User: The target is a bacterial archease, possibly a single domain of it: MKVEEIRYEVIEHTADFAFEIQAPDFRQLLRLAVLAVVDAGWGLETIEPGHSSHKFTVPAQDREMAIFLALSEALYLIDALELIPGAVKIQSAIGDGLDIQFDCDQLDLERHSHRMAFKAVTLHGLQVDETEDGLKATILMDI

The starting design is a 74-residue minibinder: MGFFPKWFKEGGKMKIRMKLDDGSELLIPLDKMSKEEIKKKIDKFLEENKDKLGKFAEEIKKFNFERVDEHFNQ

Structure prediction before any mutation:
């Protein structure tokens, strides 16, 4: 499975690491947010998804909450289970949410370059804004 | 405001840390507590800080309770 190429901007902060992410719609924004965090932390080019697949559901009506929960799931997989998401698939859930699937690689410090360790998603700095071309997310990670 | 709870291993043993910007902190060693004790401590910490966490408090509780259950039911 080929790793997708993505774009995001890193915004420098004195105590935190900030991301600014743009996408044409919310599903792409959510997917890109997860992939940007993974790329900044380890580098997507070294991640070979296909070891395992992890599915979960997030609420669709609160954009910041959905991003918060998806990023928290990614950090949990990495930090607690040593699984690195490398691909993200999103579908409408039966009901009122989004079904998210992470296709993961098994963490291997000989293959994966550890660029940055993120401790947590910061609640205060998380924001989604509408733009002329779609949506923008500002995400602040604790390092 | 606050940080998302971090699950991590130290010496091969799973722990949960919850830390807020005001210095409030909870550290839970999963190998030294029952599932029920862990949930009670998490619930108490989140309730004591509900005004700072707002709508995120209930989702943080749900997220962590599910993973605590998985940890003990494996």
């Amino acid at each position: 499975m080929k790793v997708e190429e993505i774009r995001y901007e890193v915004i420098e902060h004195t105590a935190d690491f900030a991301f600014e992410i743009q996408a044409p719609d919310f599903r792409q924004l959510l997917r890109l947010a997860v992939l940007a965090v993974v790329d900044a932390g380890w580098g997507l080019e070294t991640i070979e998804p296909g070891h395992s697949s992890h599915k979960f559901t997030v609420p669709a009506q609160d954009r910041e909450m959905a991003i918060f929960l998806a990023l928290s799931e990614a950090l949990y997989l990495i930090d607690a289970l040593e699984l690195i998401p490398g691909a993200v698939k999103i579908q409408s859930a039966i009901g009122d949410g989004l079904d998210i699937q992470f296709d993961c690689d098994q963490l291997d410090l000989e293959r994966h370059s550890h660029r940055m360790a993120f401790k947590a998603v910061t609640l205060h700095g998380l924001q989604v804004d509408e733009t002329e071309d779609g949506l923008k997310a500002t995400i602040l990670m604790d390092i | 405001m606050g940080f998302f709870p971090k699950w991590f291993k130290e010496g091969g043993k799973m722990k949960i840390r919850m830390k807020l910007d005001d210095g409030s902190e909870l550290l839970i060693p999963l190998d030294k507590m029952s599932k029920e004790e862990i949930k009670k401590k998490i619930d108490k910490f989140l309730e004591e800080n509900k005004d700072k966490l707002g709508k995120f408090a209930e989702e943080i509780k749900k997220f962590n309770f599910e993973r605590v259950d998985e940890h003990f039911n494996q």

Where do they meet?

Model: The target offers a helical face, including Met65, Phe68, Leu69 and Tyr76, with acidic Asp62, Glu73 and Asp79 along it and a strand carrying Ala120 and Val121 alongside. The binder pairs its first strand with that strand and lays its second helix on the helical face. Every structure and binding outcome here is computed, not measured. Mutations are always in the binder, and each round is compared with the current lead, initially the starting design.

User: Will Phe3Leu/Lys9Val/Lys55Leu let the binder engage the target more strongly?

Model: No, less strongly, by prediction. Leu3 loses the ring's packing on the target's Ala120 and Asp142. Leu55 cannot keep lysine's salt bridge to target Asp62 and only grazes Met65. Position 9 is marginal either way, so the other two mutations are the likelier causes.

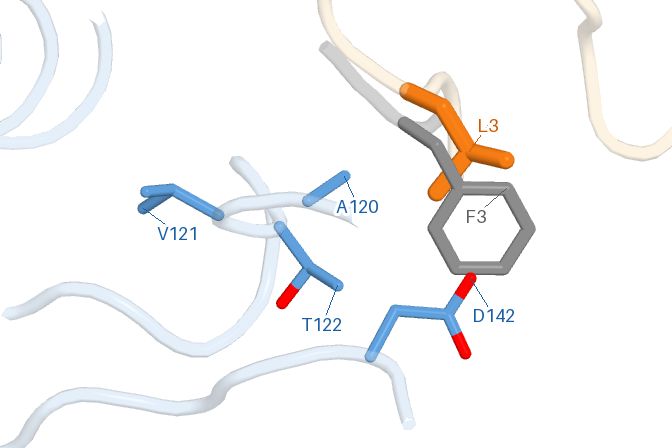
Phe3Leu near target Ala120 and Asp142, with the old side chain gray, the new one orange and target residues blue. Only one of the repeated predictions is pictured each time, with dashes for its possible hydrogen bonds; the text goes by what most predictions agree on, which may be fewer bonds.

User: Comment on whether Phe8His/Glu59Gln/Phe63Leu favours or disfavours binding.

Model: It disfavours predicted binding. In the binder's second helix, Phe63 lies against the target's Ser72, Glu73 and Tyr76, whereas the smaller leucine hardly reaches that surface. Positions 8 and 59 keep their contacts, which points toward the lost ring.

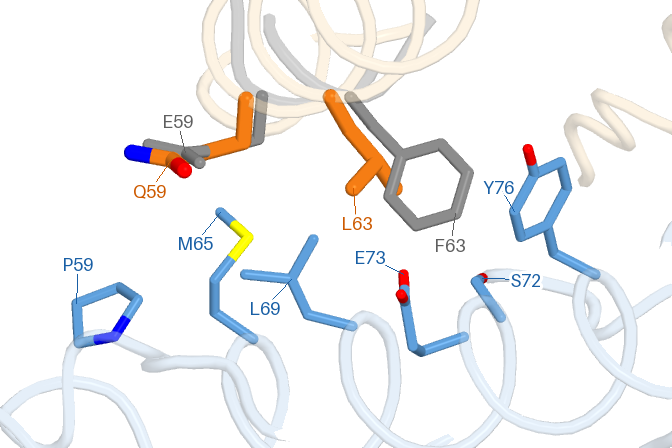
Phe63Leu and Glu59Gln with target Met65, Leu69, Ser72, Glu73 and Tyr76.

User: Is the Phe3His/Glu59Asp variant a stronger binder than the current lead?

Model: No, it is predicted to be far weaker. No reliable bound arrangement emerges, so there are no new contacts to read. Aspartate is shorter than glutamate and less suited to a helix, which might disturb packing on target Met65 and Leu69, but this round cannot separate the mutations.

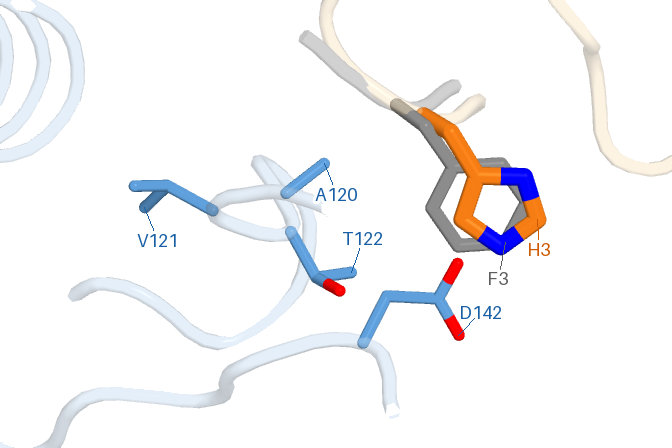
Phe3His beside target Ala120, Val121, Thr122 and Asp142.

User: Will Phe3His/Phe56Tyr/Glu70Asp strengthen the interaction?

Model: No, the modelled strength is about the same. Tyr56 preserves the aromatic packing on the target's Met65, Phe68 and Leu123. His3 still meets target Asp142, binder Lys6 picks up target Lys119, and position 70 stays off the interface.

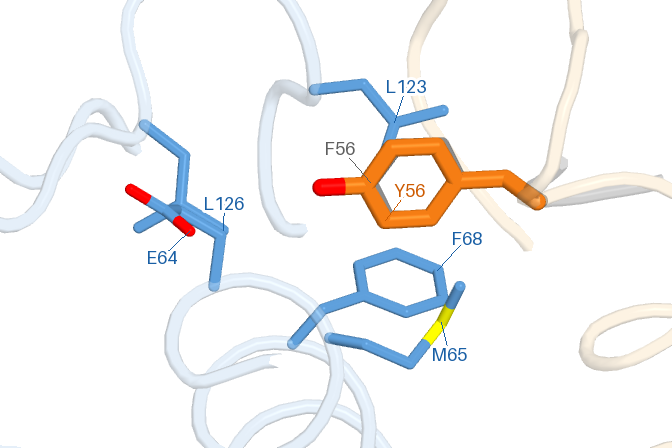
Phe56Tyr among target Met65, Phe68 and Leu123.

User: Does Met14Trp/Phe63Lys favour or disfavour binding?

Model: It disfavours binding in the prediction. Lys63 forms a salt bridge with target Glu73 but gives up the packing on Ser72 and Tyr76, while Trp14 rests on target Ala80 as methionine does. A charge pair seems a poor substitute for a broad ring at 63.

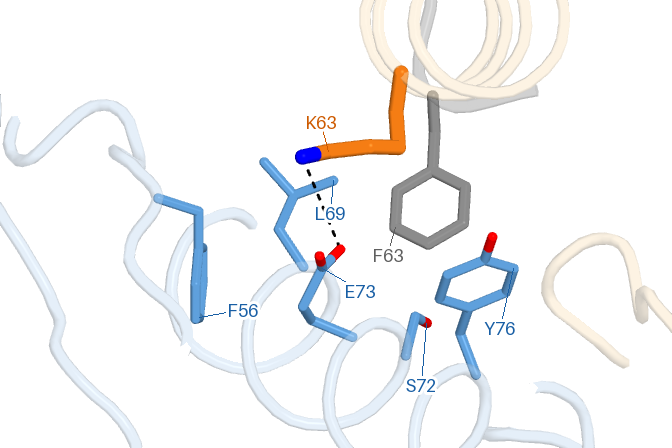
Phe63Lys facing target Ser72, Glu73 and Tyr76.

User: Is Lys6Ile/Phe56Leu/Glu59Asp stronger than the current lead?

Model: No, far weaker as computed, and its placement on the target is uncertain. It removes the charge that pairs with target Asp79, shrinks the binder's hydrophobic anchor at 56 and again puts aspartate at 59. Any of these could contribute.

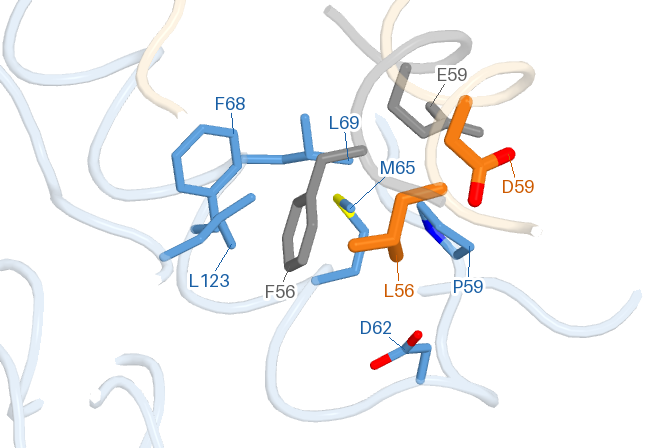
Phe56Leu and Glu59Asp near target Met65, Phe68, Leu69 and Leu123.

User: Will Arg67Trp let the binder hold the target more tightly?

Model: No, the expected hold is much weaker, with no dependable docking. Arg67, in the second helix, both bridges to target Glu73 and lies against Tyr76. Tryptophan has no positive charge and is bulky and rigid, so it probably cannot fill that double role.

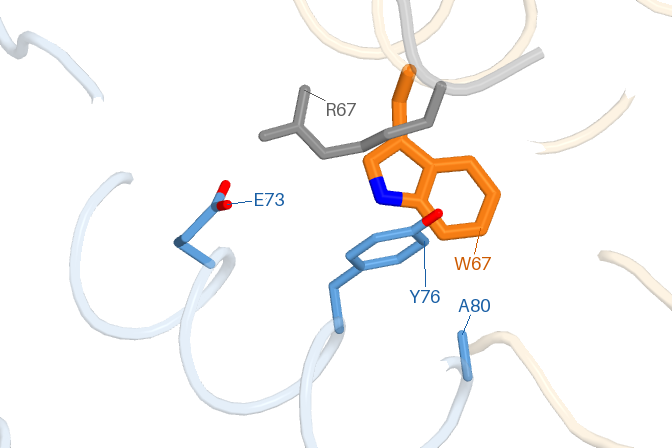
Arg67Trp laid onto the earlier design's pose, beside target Glu73, Tyr76 and Ala80.

User: Comment on whether Phe3His alone favours binding.

Model: It neither favours nor disfavours predicted binding. Histidine keeps the packing on target Ala120 and Asp142 and adds a hydrogen bond to Asp142, without a net benefit. This implicates Glu59Asp, alone or in combination, in the third round's result.

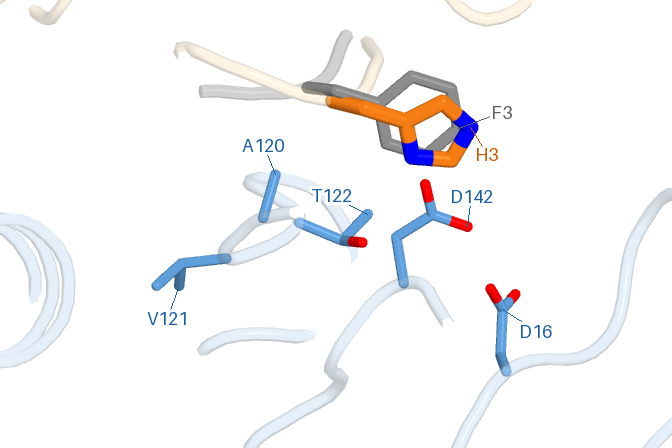
Phe3His with target Ala120, Thr122 and Asp142.

User: Is the Lys55Phe variant a stronger binder?

Model: No, it is modelled as weaker. From the loop before the second helix, phenylalanine still touches target Asp62 and Met65, but the salt bridge is gone. Together with the earlier leucine, this suggests that Asp62 wants a positive partner.

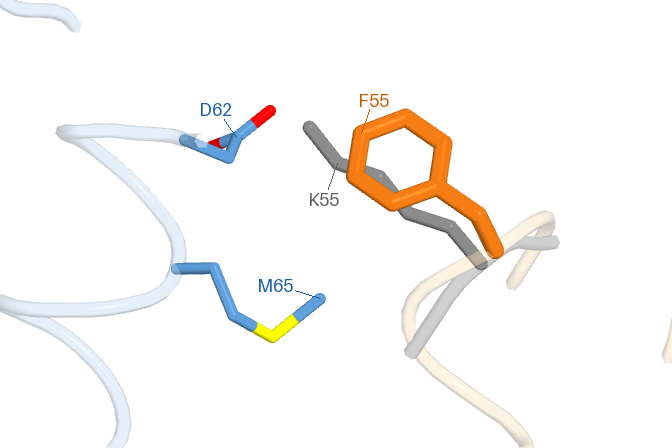
Lys55Phe next to target Asp62 and Met65.

User: Will Phe4Asp/Glu59Tyr/Arg67Val make engagement stronger?

Model: No, much weaker by prediction, and the complex has no trustworthy geometry. Aspartate puts a charge where binder Phe4 packs on target Phe68 and Ser72, and valine cannot bridge to target Glu73. Both are plausible causes, and the part played by Tyr59 is unknown.

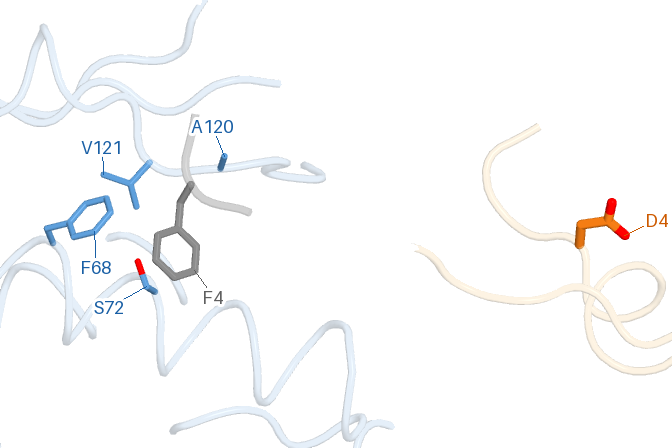
Phe4Asp laid onto the earlier design's pose, near target Phe68, Ser72, Ala120 and Val121.

User: Does Lys6His favour or disfavour binding?

Model: It favours predicted binding, and the variant becomes the current lead. On the first strand, lysine's salt bridge to target Asp79 gives way to a hydrogen bond, and the ring packs against both Asp79 and Lys119. A compact, mostly neutral side chain may suit a spot between opposite charges.

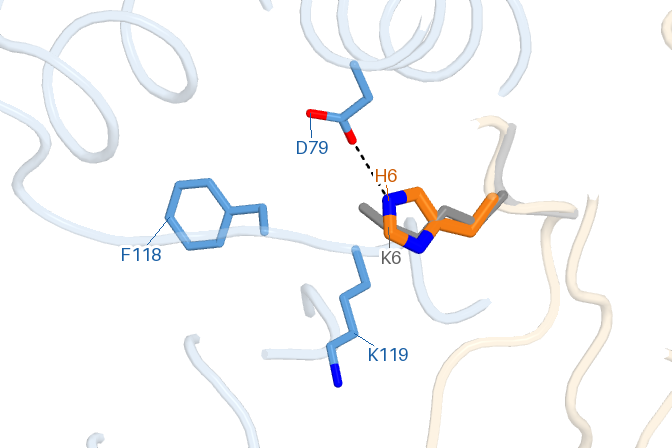
Lys6His with target Asp79, Phe118 and Lys119.

User: Is Phe3Met/Phe8His stronger than this new lead?

Model: No, they are computed to be equivalent, so the lead stays. Its Phe3 now rests on target Thr122, while Met3 reaches Ala120 and Asp142 instead, and binder Gly2 regains a backbone hydrogen bond to target Leu123. Position 8 only brushes target Asp79 with either ring.

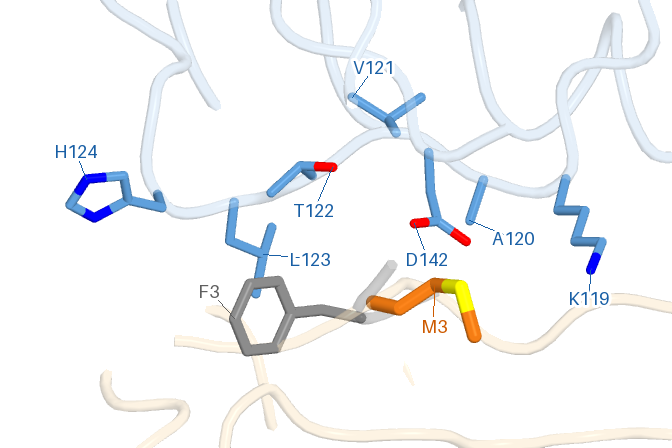
Phe3Met near target Ala120, Thr122, Leu123 and Asp142.

User: Will Gly2Ser/Pro5Met/Phe63Trp let the binder engage more strongly?

Model: Yes, more strongly in the prediction, and all three are carried forward. Trp63 covers the target's Leu69, Ser72 and Tyr76 and hydrogen-bonds to Glu73. Met5 packs on target Phe68, where proline has no steady contact, while Ser2 remains peripheral.

The binder's first residues also rearrange: Phe3 meets target Phe68 and pairs its backbone with Leu123, and Met1 makes a backbone hydrogen bond to target His124. In exchange, binder Phe56 leaves target Phe68 and binder Glu59 leaves target Leu69. No single mutation can take the credit.

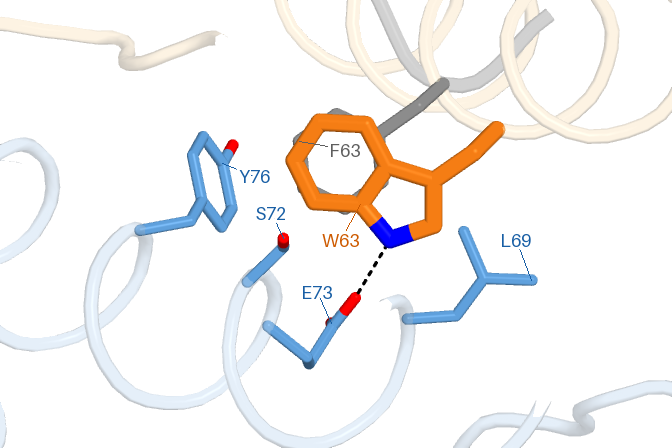
Phe63Trp against target Leu69, Ser72, Glu73 and Tyr76.

User: Comment on whether Phe3Trp/Lys19Tyr favours or disfavours binding.

Model: It disfavours modelled binding. Trp3 still touches target Leu123 but loses the backbone bond to it and the packing on Phe68, and binder Met1 lets go of target His124. Tyr19 gains a hydrogen bond to target Asp142, apparently too little to compensate. The larger ring may unsettle the strand pairing.

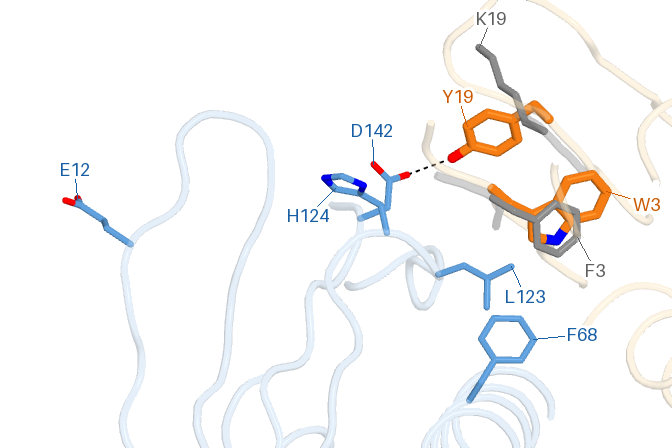
Phe3Trp and Lys19Tyr with target Phe68, Leu123, His124 and Asp142.

User: Is Leu53Ile/Lys55Arg a stronger binder than the current lead?

Model: No, it is expected to be equivalent. Arg55 keeps the salt bridge to target Asp62 and adds one to Glu64, but drops the packing on Met65. Position 53 just skims target Leu123 either way. Either positive residue appears to serve at 55.

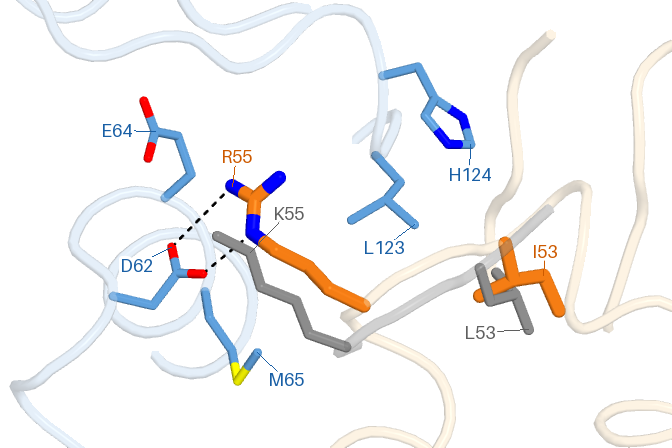
Lys55Arg and Leu53Ile near target Asp62, Glu64, Met65 and Leu123.

User: Will Leu20Phe/Asn64Gln tighten the interaction?

Model: Yes, it is predicted to be tighter, and this becomes the current lead. Neither position, in the second strand and second helix, steadily touches the target before or after, so their own contacts do not explain it. Elsewhere, binder Trp7 gains target Ala80 and binder Lys9 bridges to target Glu82, perhaps through a subtle shift in the binder's fold.

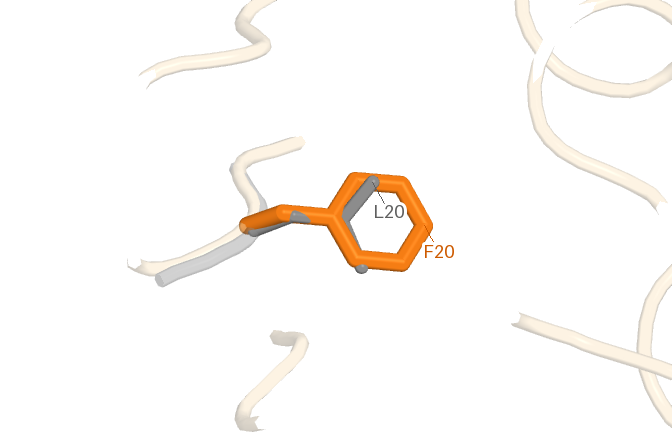
Leu20Phe, with no target residue close enough to be drawn.

User: Does Phe4Leu/Glu70Ile favour or disfavour binding?

Model: It does neither, as computed. In this lead, Phe4 packs only on target Ala120, and leucine keeps that contact while adding Thr122 and Asp142. Position 70 stays at the fringe of target Tyr76. A ring seems dispensable at 4 here.

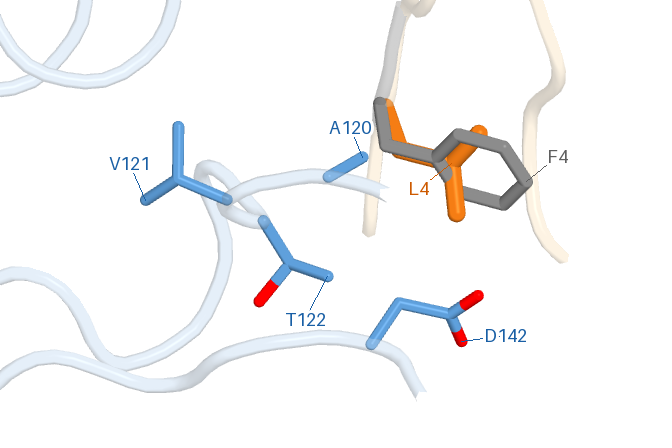
Phe4Leu beside target Ala120, Thr122 and Asp142.

User: Is Met1His/Glu59Phe stronger than the current lead?

Model: No, equivalent by prediction. Phe59 packs on the target's Pro59 and Met65 just as glutamate does, so the charge seems unnecessary. His1 loses the backbone bond to target His124, and binder Ile60 slips off target Phe68, without an evident net cost.

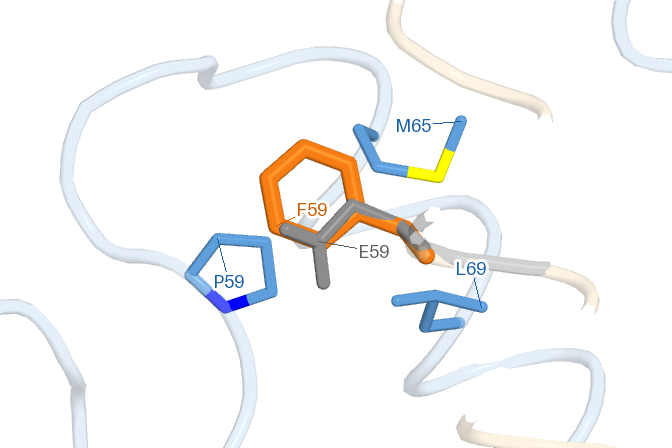
Glu59Phe with target Pro59, Met65 and Leu69.

User: Will Met5Glu let the binder engage more strongly?

Model: No, far less strongly in the model. Glutamate trades the packing on target Phe68 for a hydrogen bond to Ser72, and binder Trp7 loses target Ala80. Since earlier leads manage with proline and no steady contact here, the likely problem is a charge placed against a hydrophobic patch.

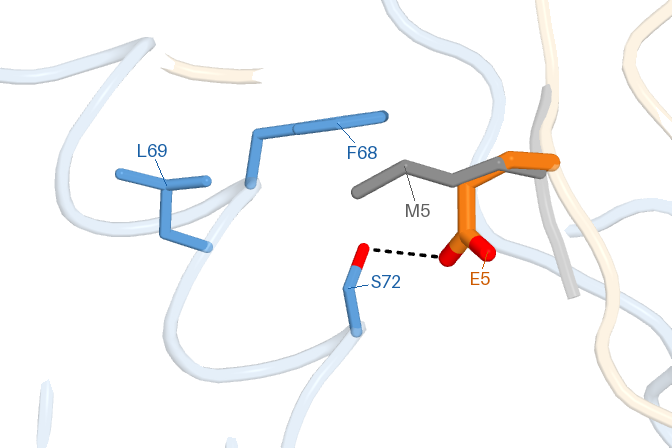
Met5Glu near target Phe68, Leu69 and Ser72.

User: Which design is best overall?

Model: The one carrying Gly2Ser/Pro5Met/Lys6His/Leu20Phe/Phe63Trp/Asn64Gln. Its interface is confidently modelled, and its predicted binding is far better than that of the starting design.

Its sequence is: MSFFMHWFKEGGKMKIRMKFDDGSELLIPLDKMSKEEIKKKIDKFLEENKDKLGKFAEEIKKWQFERVDEHFNQ

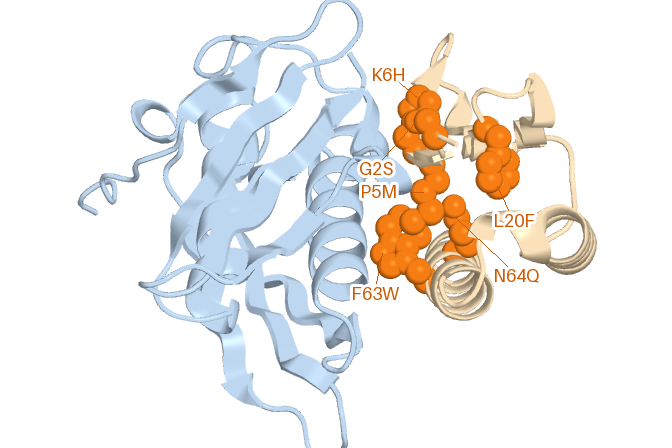
The whole final complex, with the target pale blue, the binder pale orange and side chains that differ from the start as orange spheres.

User: What does this target want from a binder?

Model: The predictions favour hydrophobic cover over the target's Met65, Phe68 and Leu123, supplied by binder Phe3, Met5, Phe56 and Ile60, with backbone pairing to Leu123. They favour a large aromatic at binder position 63, across target Leu69, Ser72 and Tyr76, and histidine at 6, near target Asp79 and Lys119. Binder Trp7 and Met14 extend the packing to target Ala80. The target's acids suit positive partners: lysine or arginine at binder position 55 for Asp62, Arg67 for Glu73 and Lys9 for Glu82.

Single mutations argue against glutamate at binder position 5, phenylalanine at 55 and tryptophan at 67. Combined mutations argue, less firmly, against aspartate at 4 or 59, leucine or lysine at 63, and leucine or tryptophan at 3. Extra hydrogen bonds or salt bridges are not expected to help when they come at the cost of packing.